# Nanobody design against a Streptosporangiaceae anti-sigma factor antagonist

A loop proline just past the end of a strand marks this site on the target, an anti-sigma factor antagonist from Streptosporangiaceae. Beside it lie a leucine-bearing helix and a proline-rich tail. All structures and outcomes here are computed, with effects judged by interface scores rather than by experiment.

Target sequence: MSWLTYACQHLPGVTVIAVGGDLDATNADRLESFIDESRQRPDDHLVFDMTEVCFLDSSGLRVLLNAYTHCVRHGGSIRLAALRPMPARMVQITRIDAHLPVHATVEEALTIVLAPPAPDNGGSVA

Starting nanobody: EVQLVESGGGLVQAGGSLRLSCVASGITVEESALAWYRQPPGNERDWVATIVAKYKLYADSVKGRFTVSRDNAKNTLYLQMNSLEPEDTATYYCWDAQNKIWGQGTLVTVSS

Predicted starting complex, target first:
Amino acid sequence: MSWLTYACQHLPGVTVIAVGGDLDATNADRLESFIDESRQRPDDHLVFDMTEVCFLDSSGLRVLLNAYTHCVRHGGSIRLAALRPMPARMVQITRIDAHLPVHATVEEALTIVLAPPAPDNGGSVA
Amino acid sequence: EVQLVESGGGLVQAGGSLRLSCVASGITVEESALAWYRQPPGNERDWVATIVAKYKLYADSVKGRFTVSRDNAKNTLYLQMNSLEPEDTATYYCWDAQNKIWGQGTLVTVSS
């Protein structure tokens, strides 16, 4: 049985979910329950830290797509960060990266998620 | 009511250092996503640095020269700016990402 580690860190309006190990059919449902329990609000933004994910199959991809569908439905977003080569290939081959933005680092994903809206017409602090 | 008040700006020679402060009220800096932005004269506001939980994030242009930090006891966000260049001349603002509140800004001028 493959064991998966997962944890979350709550930030204002964003939940970072760190996943480690092999994400497959033996643990996908537990991860999905964890994601659902980790959301602070329905419109929470999710950032997946995939640094320690060594393996990702179709069951794991289903979990990520279900999380994406939830975020889109409720006005949140989802991002993947720090994919290793094998999981990155799986995301690319399946075209999941067309729906879930992929970033080299968690830090990059957070920069985008936490940015202010574009400045107003004046370009100055009002 | 959330308020952010920047201070510590001034005139400094190139190569010099300066520390900016952003005192917060109505929020707890430890539990907040806070950032520094800067607006060079006649230009748009550019991201400088963000601190959230254990994460400290920097724009490429300031990496290795600027450090963001906070003092939870004083409820204050800091930006330590070292090796300053004339291109760092700008009004610096702190930003609260959750409440979408800006401070009033503090002017930093770096002379050649």

Numbering runs sequentially along each chain, not by an antibody scheme. Initially, the binder's Ala33 and Gln98 meet target Pro12, while binder Val52 bridges target Leu11 and Leu114. The binder's Trp47, Tyr55 and Leu57 lie along the helix, and its Tyr37, Trp95 and Trp102 meet the tail. Each trial makes substitutions in the incumbent, the best binder so far, which stays in place unless a variant beats it.

## Around the proline loop

Trial 1 changes glutamine 98 to tryptophan in CDR3, and the modelled interface deteriorates. The glutamine rests against target Pro12, whereas the variant cannot be placed reliably. An aromatic ring often suits proline, so the contacts leave this result unexplained.

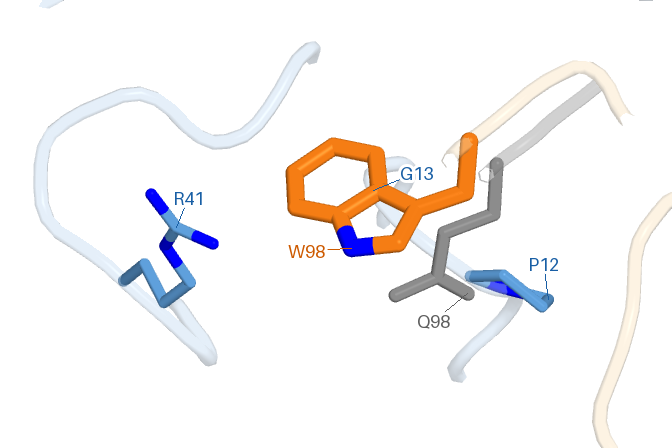
Glutamine 98 to tryptophan, with the old side chain gray, the new one orange, and target Pro12, Gly13 and Arg41 blue. Throughout, dashed lines are the polar contacts of just the one model drawn; the discussion ignores those that don't recur across predictions.

Trial 2 combines serine 32 to tyrosine, valine 52 to arginine and alanine 53 to proline, and comes out far behind in the prediction. Binder Ser32 and Ala53 only graze the target, but Val52 sits against target Leu11 and Leu114. No dependable pose emerges. A charge between leucines, added bulk or a constrained backbone could each be responsible.

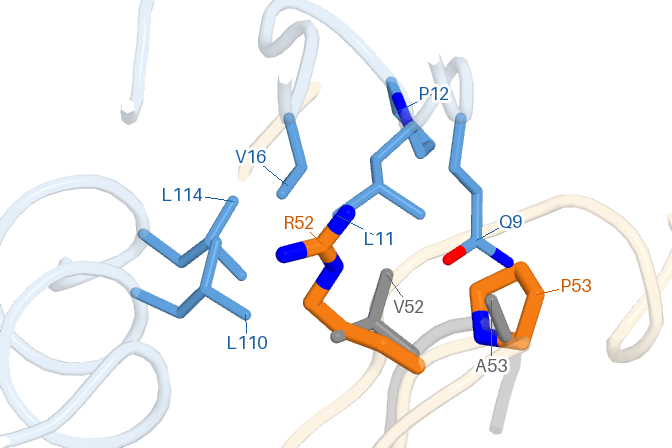
Valine 52 to arginine and alanine 53 to proline, overlaid on the earlier pose near target Gln9, Leu11 and Leu114.

In trial 3, serine 32 to threonine is predicted to impair binding severely. This CDR1 serine just brushes target Pro12, and with threonine the binder's placement becomes uncertain. So light a contact explains little, although a branched side chain might disturb the binder's loop.

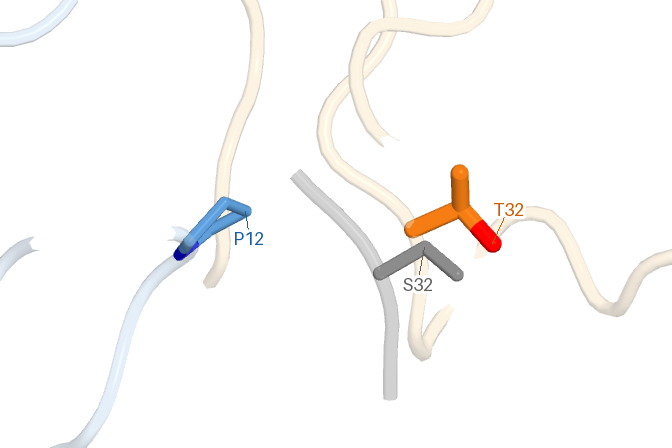
Serine 32 to threonine beside target Pro12.

## Between strand and helix

With threonine 50 to tyrosine and tyrosine 55 to tryptophan in trial 4, the modelled interface improves. Both CDR2 substitutions enter the incumbent. Binder Tyr50 leans on target Leu114, which threonine hardly reaches. Trp55 keeps the tyrosine's contacts with target Val106 and Leu110 and adds Gln9, Leu11, Val16 and Glu107, suggesting that the larger ring spans strand and helix.

The pose shifts too. Binder Trp47 and Trp102 gain target Ala115 and Pro119, while binder Ala33, Tyr37 and Trp95 lose target Leu114, Pro116 and Pro117, respectively. This trial alone cannot apportion the credit.

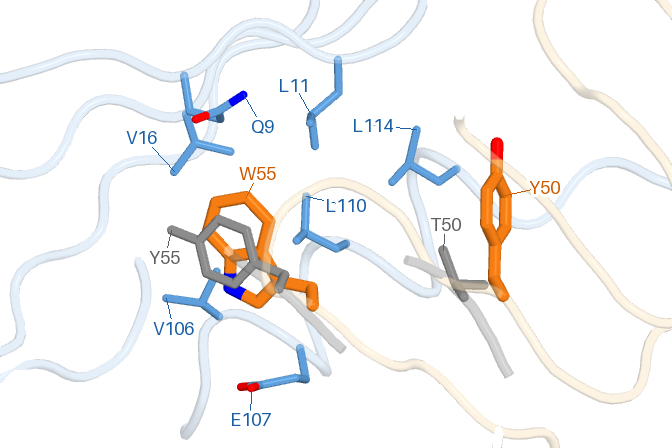
Tyrosine 55 to tryptophan and threonine 50 to tyrosine, with target Leu11, Val106, Leu110 and Leu114.

Trial 5 brings alanine 53 to leucine, tryptophan 55 to lysine and leucine 57 to methionine, and is far inferior by the score. In the incumbent, Ala53 meets target Gln9, and Leu57 meets target Glu107, Leu110 and Leu114. The variant has no trustworthy placement. Trading the broad ring for a charge on a mostly nonpolar patch is a plausible cause, though not isolated.

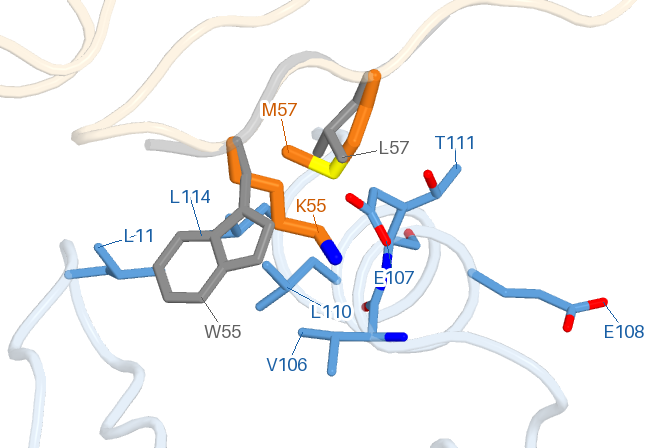
Tryptophan 55 to lysine and leucine 57 to methionine, overlaid on the earlier pose near target Val106, Glu107 and Leu110.

Alanine 53 to leucine with glutamine 98 to lysine, trial 6, comes out behind in the prediction. Like alanine, the leucine reaches only target Gln9. Binder residues 98 and 33 both lose target Pro12, and a new contact between binder Arg45 and target Pro119 apparently does not compensate.

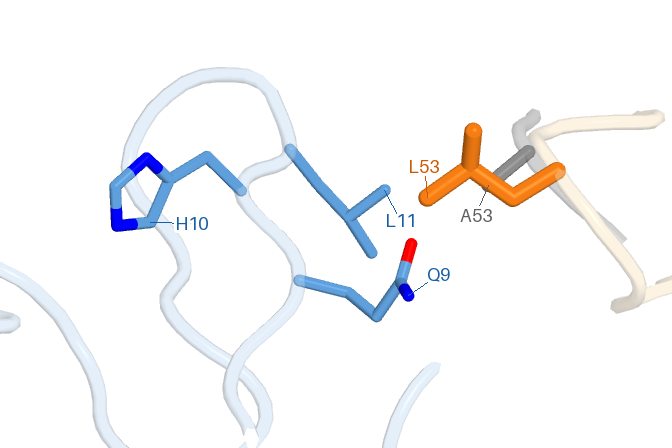
Alanine 53 to leucine beside target Gln9, His10 and Leu11.

Trial 7 pairs tryptophan 55 to lysine with isoleucine 101 to tryptophan, and the modelled interface deteriorates sharply. Binder Ile101 merely skims target Ala126, whereas Trp55 joins strand to helix. Neither variant with Lys55 docks convincingly, which points toward that substitution without separating it from its companions.

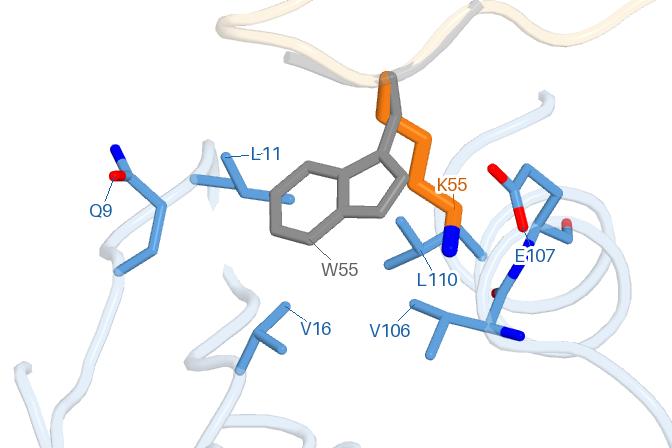
Tryptophan 55 to lysine, overlaid on the earlier pose among target Leu11, Val16, Val106 and Leu110.

## CDR3 and the end of the strand

In trial 8, threonine 28 to serine, alanine 97 to leucine and glutamine 98 to tryptophan are together predicted to improve binding. All three are carried forward. Binder residue 28 has no stable target contact in either form. Leu97 reaches target Pro12, where alanine has no lasting partner, and Trp98 covers target His10 and Leu11 as well as Pro12.

As the pose shifts, binder Tyr50 hydrogen-bonds to the backbone of target Leu114, binder Val52 touches that same leucine, and binder Trp47 leaves target Ala115. The contrast with trial 1 suggests that Trp98 depends on its surroundings, perhaps Leu97 or the altered CDR2.

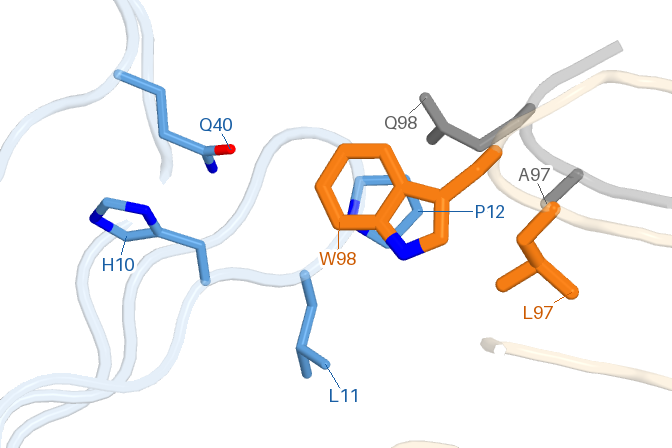
Glutamine 98 to tryptophan and alanine 97 to leucine, with target His10, Leu11, Pro12 and Gln40.

Trial 9, tryptophan 98 to isoleucine plus lysine 100 to arginine, falls far behind in the prediction. Binder Lys100 has no regular partner, so the evident loss is the ring against target His10, Leu11 and Pro12. Isoleucine may be too compact to replace it, but the variant's pose is too uncertain to tell.

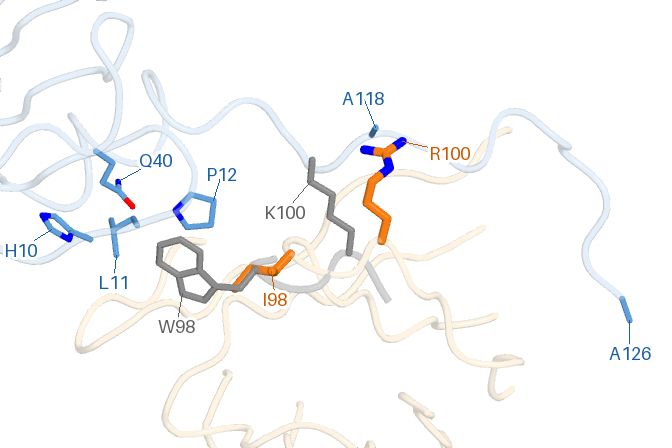
Tryptophan 98 to isoleucine and lysine 100 to arginine, with target His10, Pro12 and Ala126.

Trial 10 reverts tryptophan 98 to glutamine and is markedly inferior by the score. Glutamine now holds no persistent contact, and binder Val52 loses target Leu114. This single substitution shows that the tryptophan matters in this background, probably because its flat face covers the end of the strand.

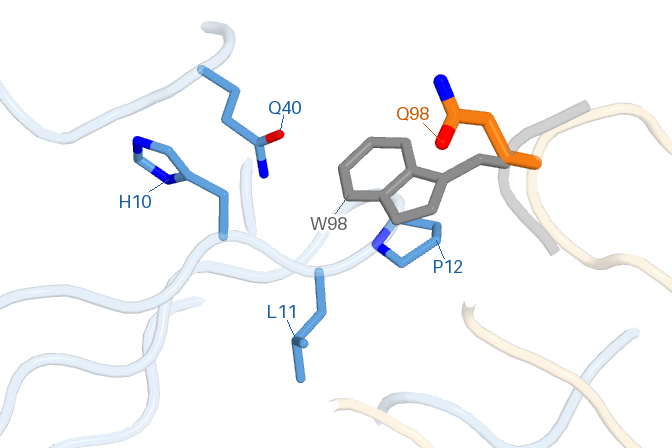
Tryptophan 98 to glutamine beside target His10, Leu11 and Pro12.

## CDR2 and the helix face

When trial 11 returns tyrosine 50 to threonine, the modelled interface improves, and the variant becomes the incumbent. The tyrosine's packing and backbone hydrogen bond with target Leu114 disappear, as does binder Val52's contact there. These losses do not explain the gain. They do suggest that Tyr50 is dispensable and that trial 4 owes its advance to Trp55.

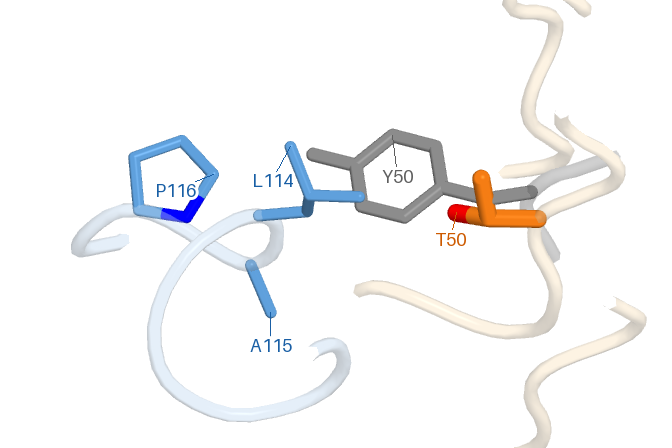
Tyrosine 50 to threonine near target Leu114, Ala115 and Pro116.

Trial 12 makes three substitutions, valine 52 to glutamate, alanine 53 to aspartate and leucine 57 to phenylalanine, and is predicted to impair binding greatly. The original residues touch target Leu11, Gln9 and the helix, respectively, and the variant finds no convincing position. Acidic groups near a leucine may be costly to bury, and the ring may fit poorly.

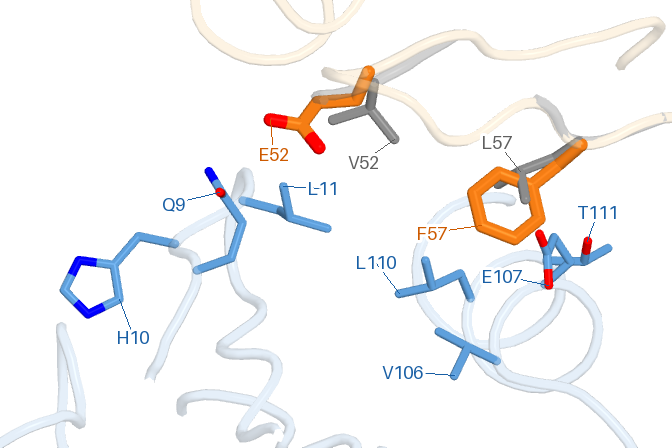
Leucine 57 to phenylalanine and valine 52 to glutamate, overlaid on the earlier pose near target Leu11, Glu107 and Leu110.

Tryptophan 55 to methionine puts trial 13 far behind in the prediction. The binder adopts a different pose, with Met55 against target Ser58 and Leu61 and away from all the tryptophan's partners. Hydrophobicity alone seems insufficient here, as a flexible chain lacks the ring's broad, rigid surface.

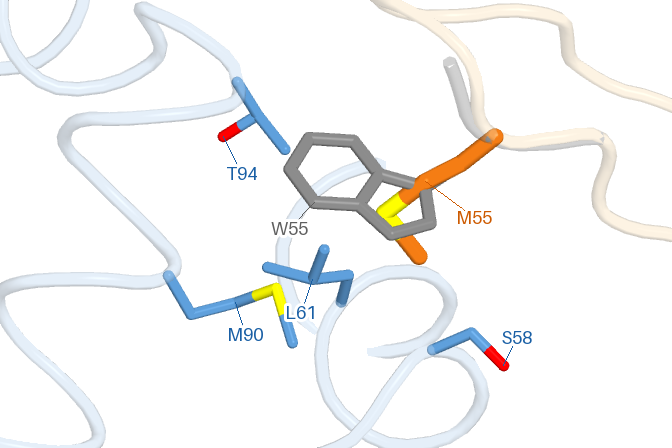
Tryptophan 55 to methionine, with the old binder overlaid on the new pose near target Ser58 and Leu61.

Trial 14 tests leucine 57 to phenylalanine alone, and the modelled interface deteriorates badly. Leucine lies against target Glu107 and Leu110, while phenylalanine leaves the pose unresolved. The helix face may lack room for a ring, and this substitution could suffice to account for trial 12.

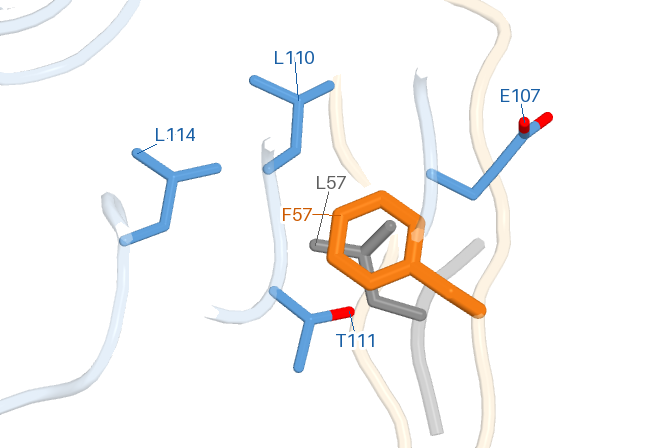
Leucine 57 to phenylalanine beside target Glu107, Leu110 and Thr111.

## The loop, the strand and the tail

In trial 15, leucine 97 to glycine is far inferior by the score. The side chain touching target Pro12 is gone, and no reliable pose remains. Glycine may also loosen CDR3 beside the binder's Trp98.

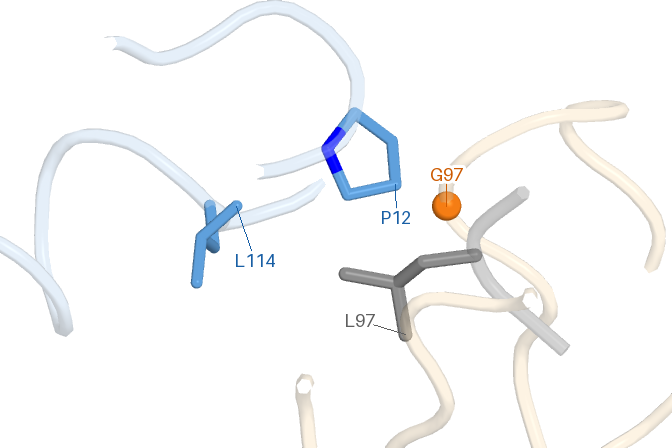
Leucine 97 to glycine near target Pro12 and Leu114.

Trial 16 changes lysine 100 to phenylalanine and is predicted to impair binding. Neither side chain consistently touches the target, so the contacts offer no explanation.

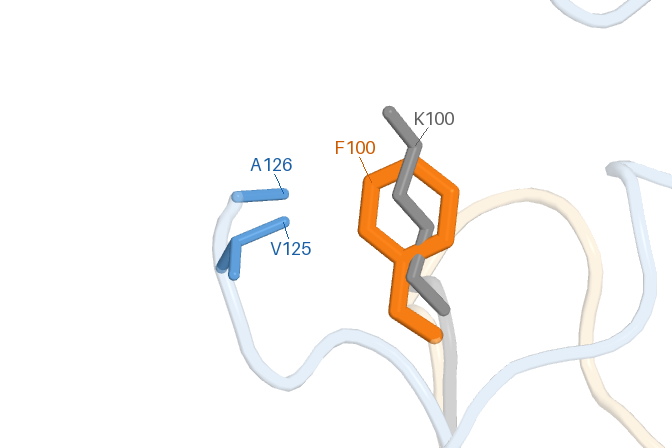
Lysine 100 to phenylalanine, with target Val125 and Ala126.

Trial 17 joins alanine 53 to serine, tryptophan 98 to lysine and lysine 100 to isoleucine, and comes out far behind in the prediction. Binder Ser53 gains a hydrogen bond to target Gln9, and residue 100 stays unengaged. Lys98 loses the tryptophan's contacts with target Leu11 and Pro12, which, given trial 10, probably outweighs the new bond.

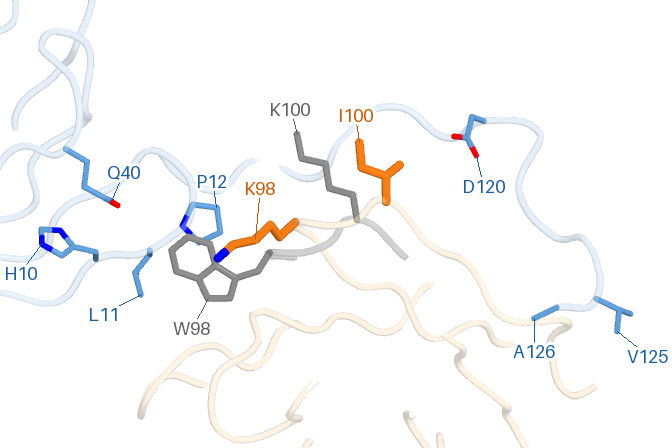
Tryptophan 98 to lysine and lysine 100 to isoleucine, with target Leu11, Pro12 and Val125.

With valine 52 to leucine in trial 18, the modelled interface deteriorates steeply. Valine sits against target Leu11, and the leucine variant cannot be positioned with confidence. Since both are nonpolar, length or branching is the likelier problem.

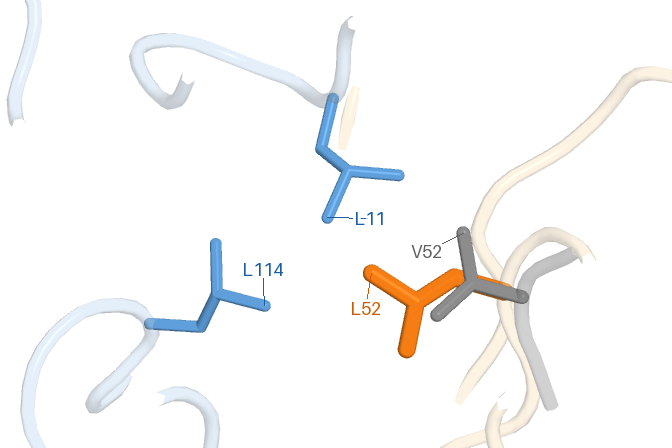
Valine 52 to leucine beside target Leu11 and Leu114.

Trial 19, tryptophan 95 to valine, is much inferior by the score. Neither residue keeps a stable target contact, leaving the result unexplained at the interface. The tryptophan might support the binder's own CDR3 conformation.

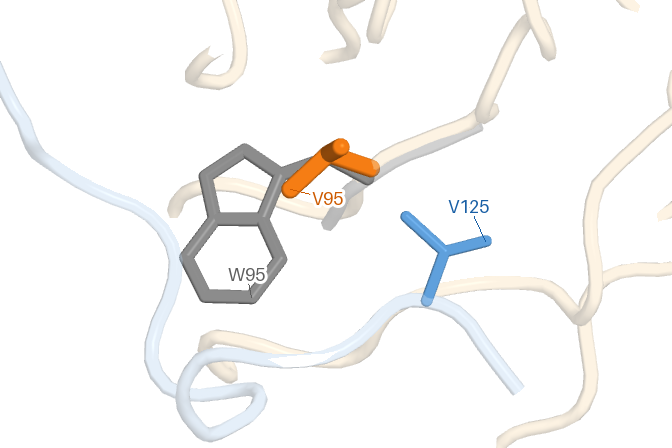
Tryptophan 95 to valine, with target Val125.

## The whole interface

The best design overall is the incumbent from trial 11, far superior to the start by the score and with a confidently predicted interface. It carries threonine 28 to serine, tyrosine 55 to tryptophan, alanine 97 to leucine and glutamine 98 to tryptophan.

Final nanobody: EVQLVESGGGLVQAGGSLRLSCVASGISVEESALAWYRQPPGNERDWVATIVAKWKLYADSVKGRFTVSRDNAKNTLYLQMNSLEPEDTATYYCWDLWNKIWGQGTLVTVSS

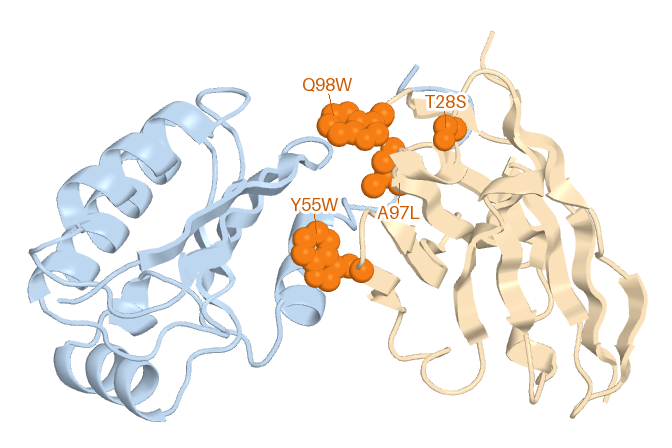
The final complex, with the target pale blue, the binder pale orange and side chains that differ from the start as orange spheres.

The predictions favor a closely fitted, largely nonpolar interface with two anchors. Binder position 55 needs a broad aromatic ring, with tryptophan spanning target Leu11 and Val16 in the strands and Val106 and Leu110 in the helix. In CDR3, Leu97 and Trp98 together cover target Pro12, although Trp98 alone does not help the starting design.

Around these anchors, the models prefer the binder's compact Val52 on target Leu11 and aliphatic Leu57 on the helix. They favor keeping binder Ser32, Thr50, Trp95 and Lys100 despite little direct contact. Binder Ala53 is retained and Ser28 acquired, but neither position is tested alone.

The predictions argue against smaller or charged residues at the anchors and against extra bulk at binder positions 32, 50, 52 and 57. An added hydrogen bond, on its own, is no reason to expect a better design.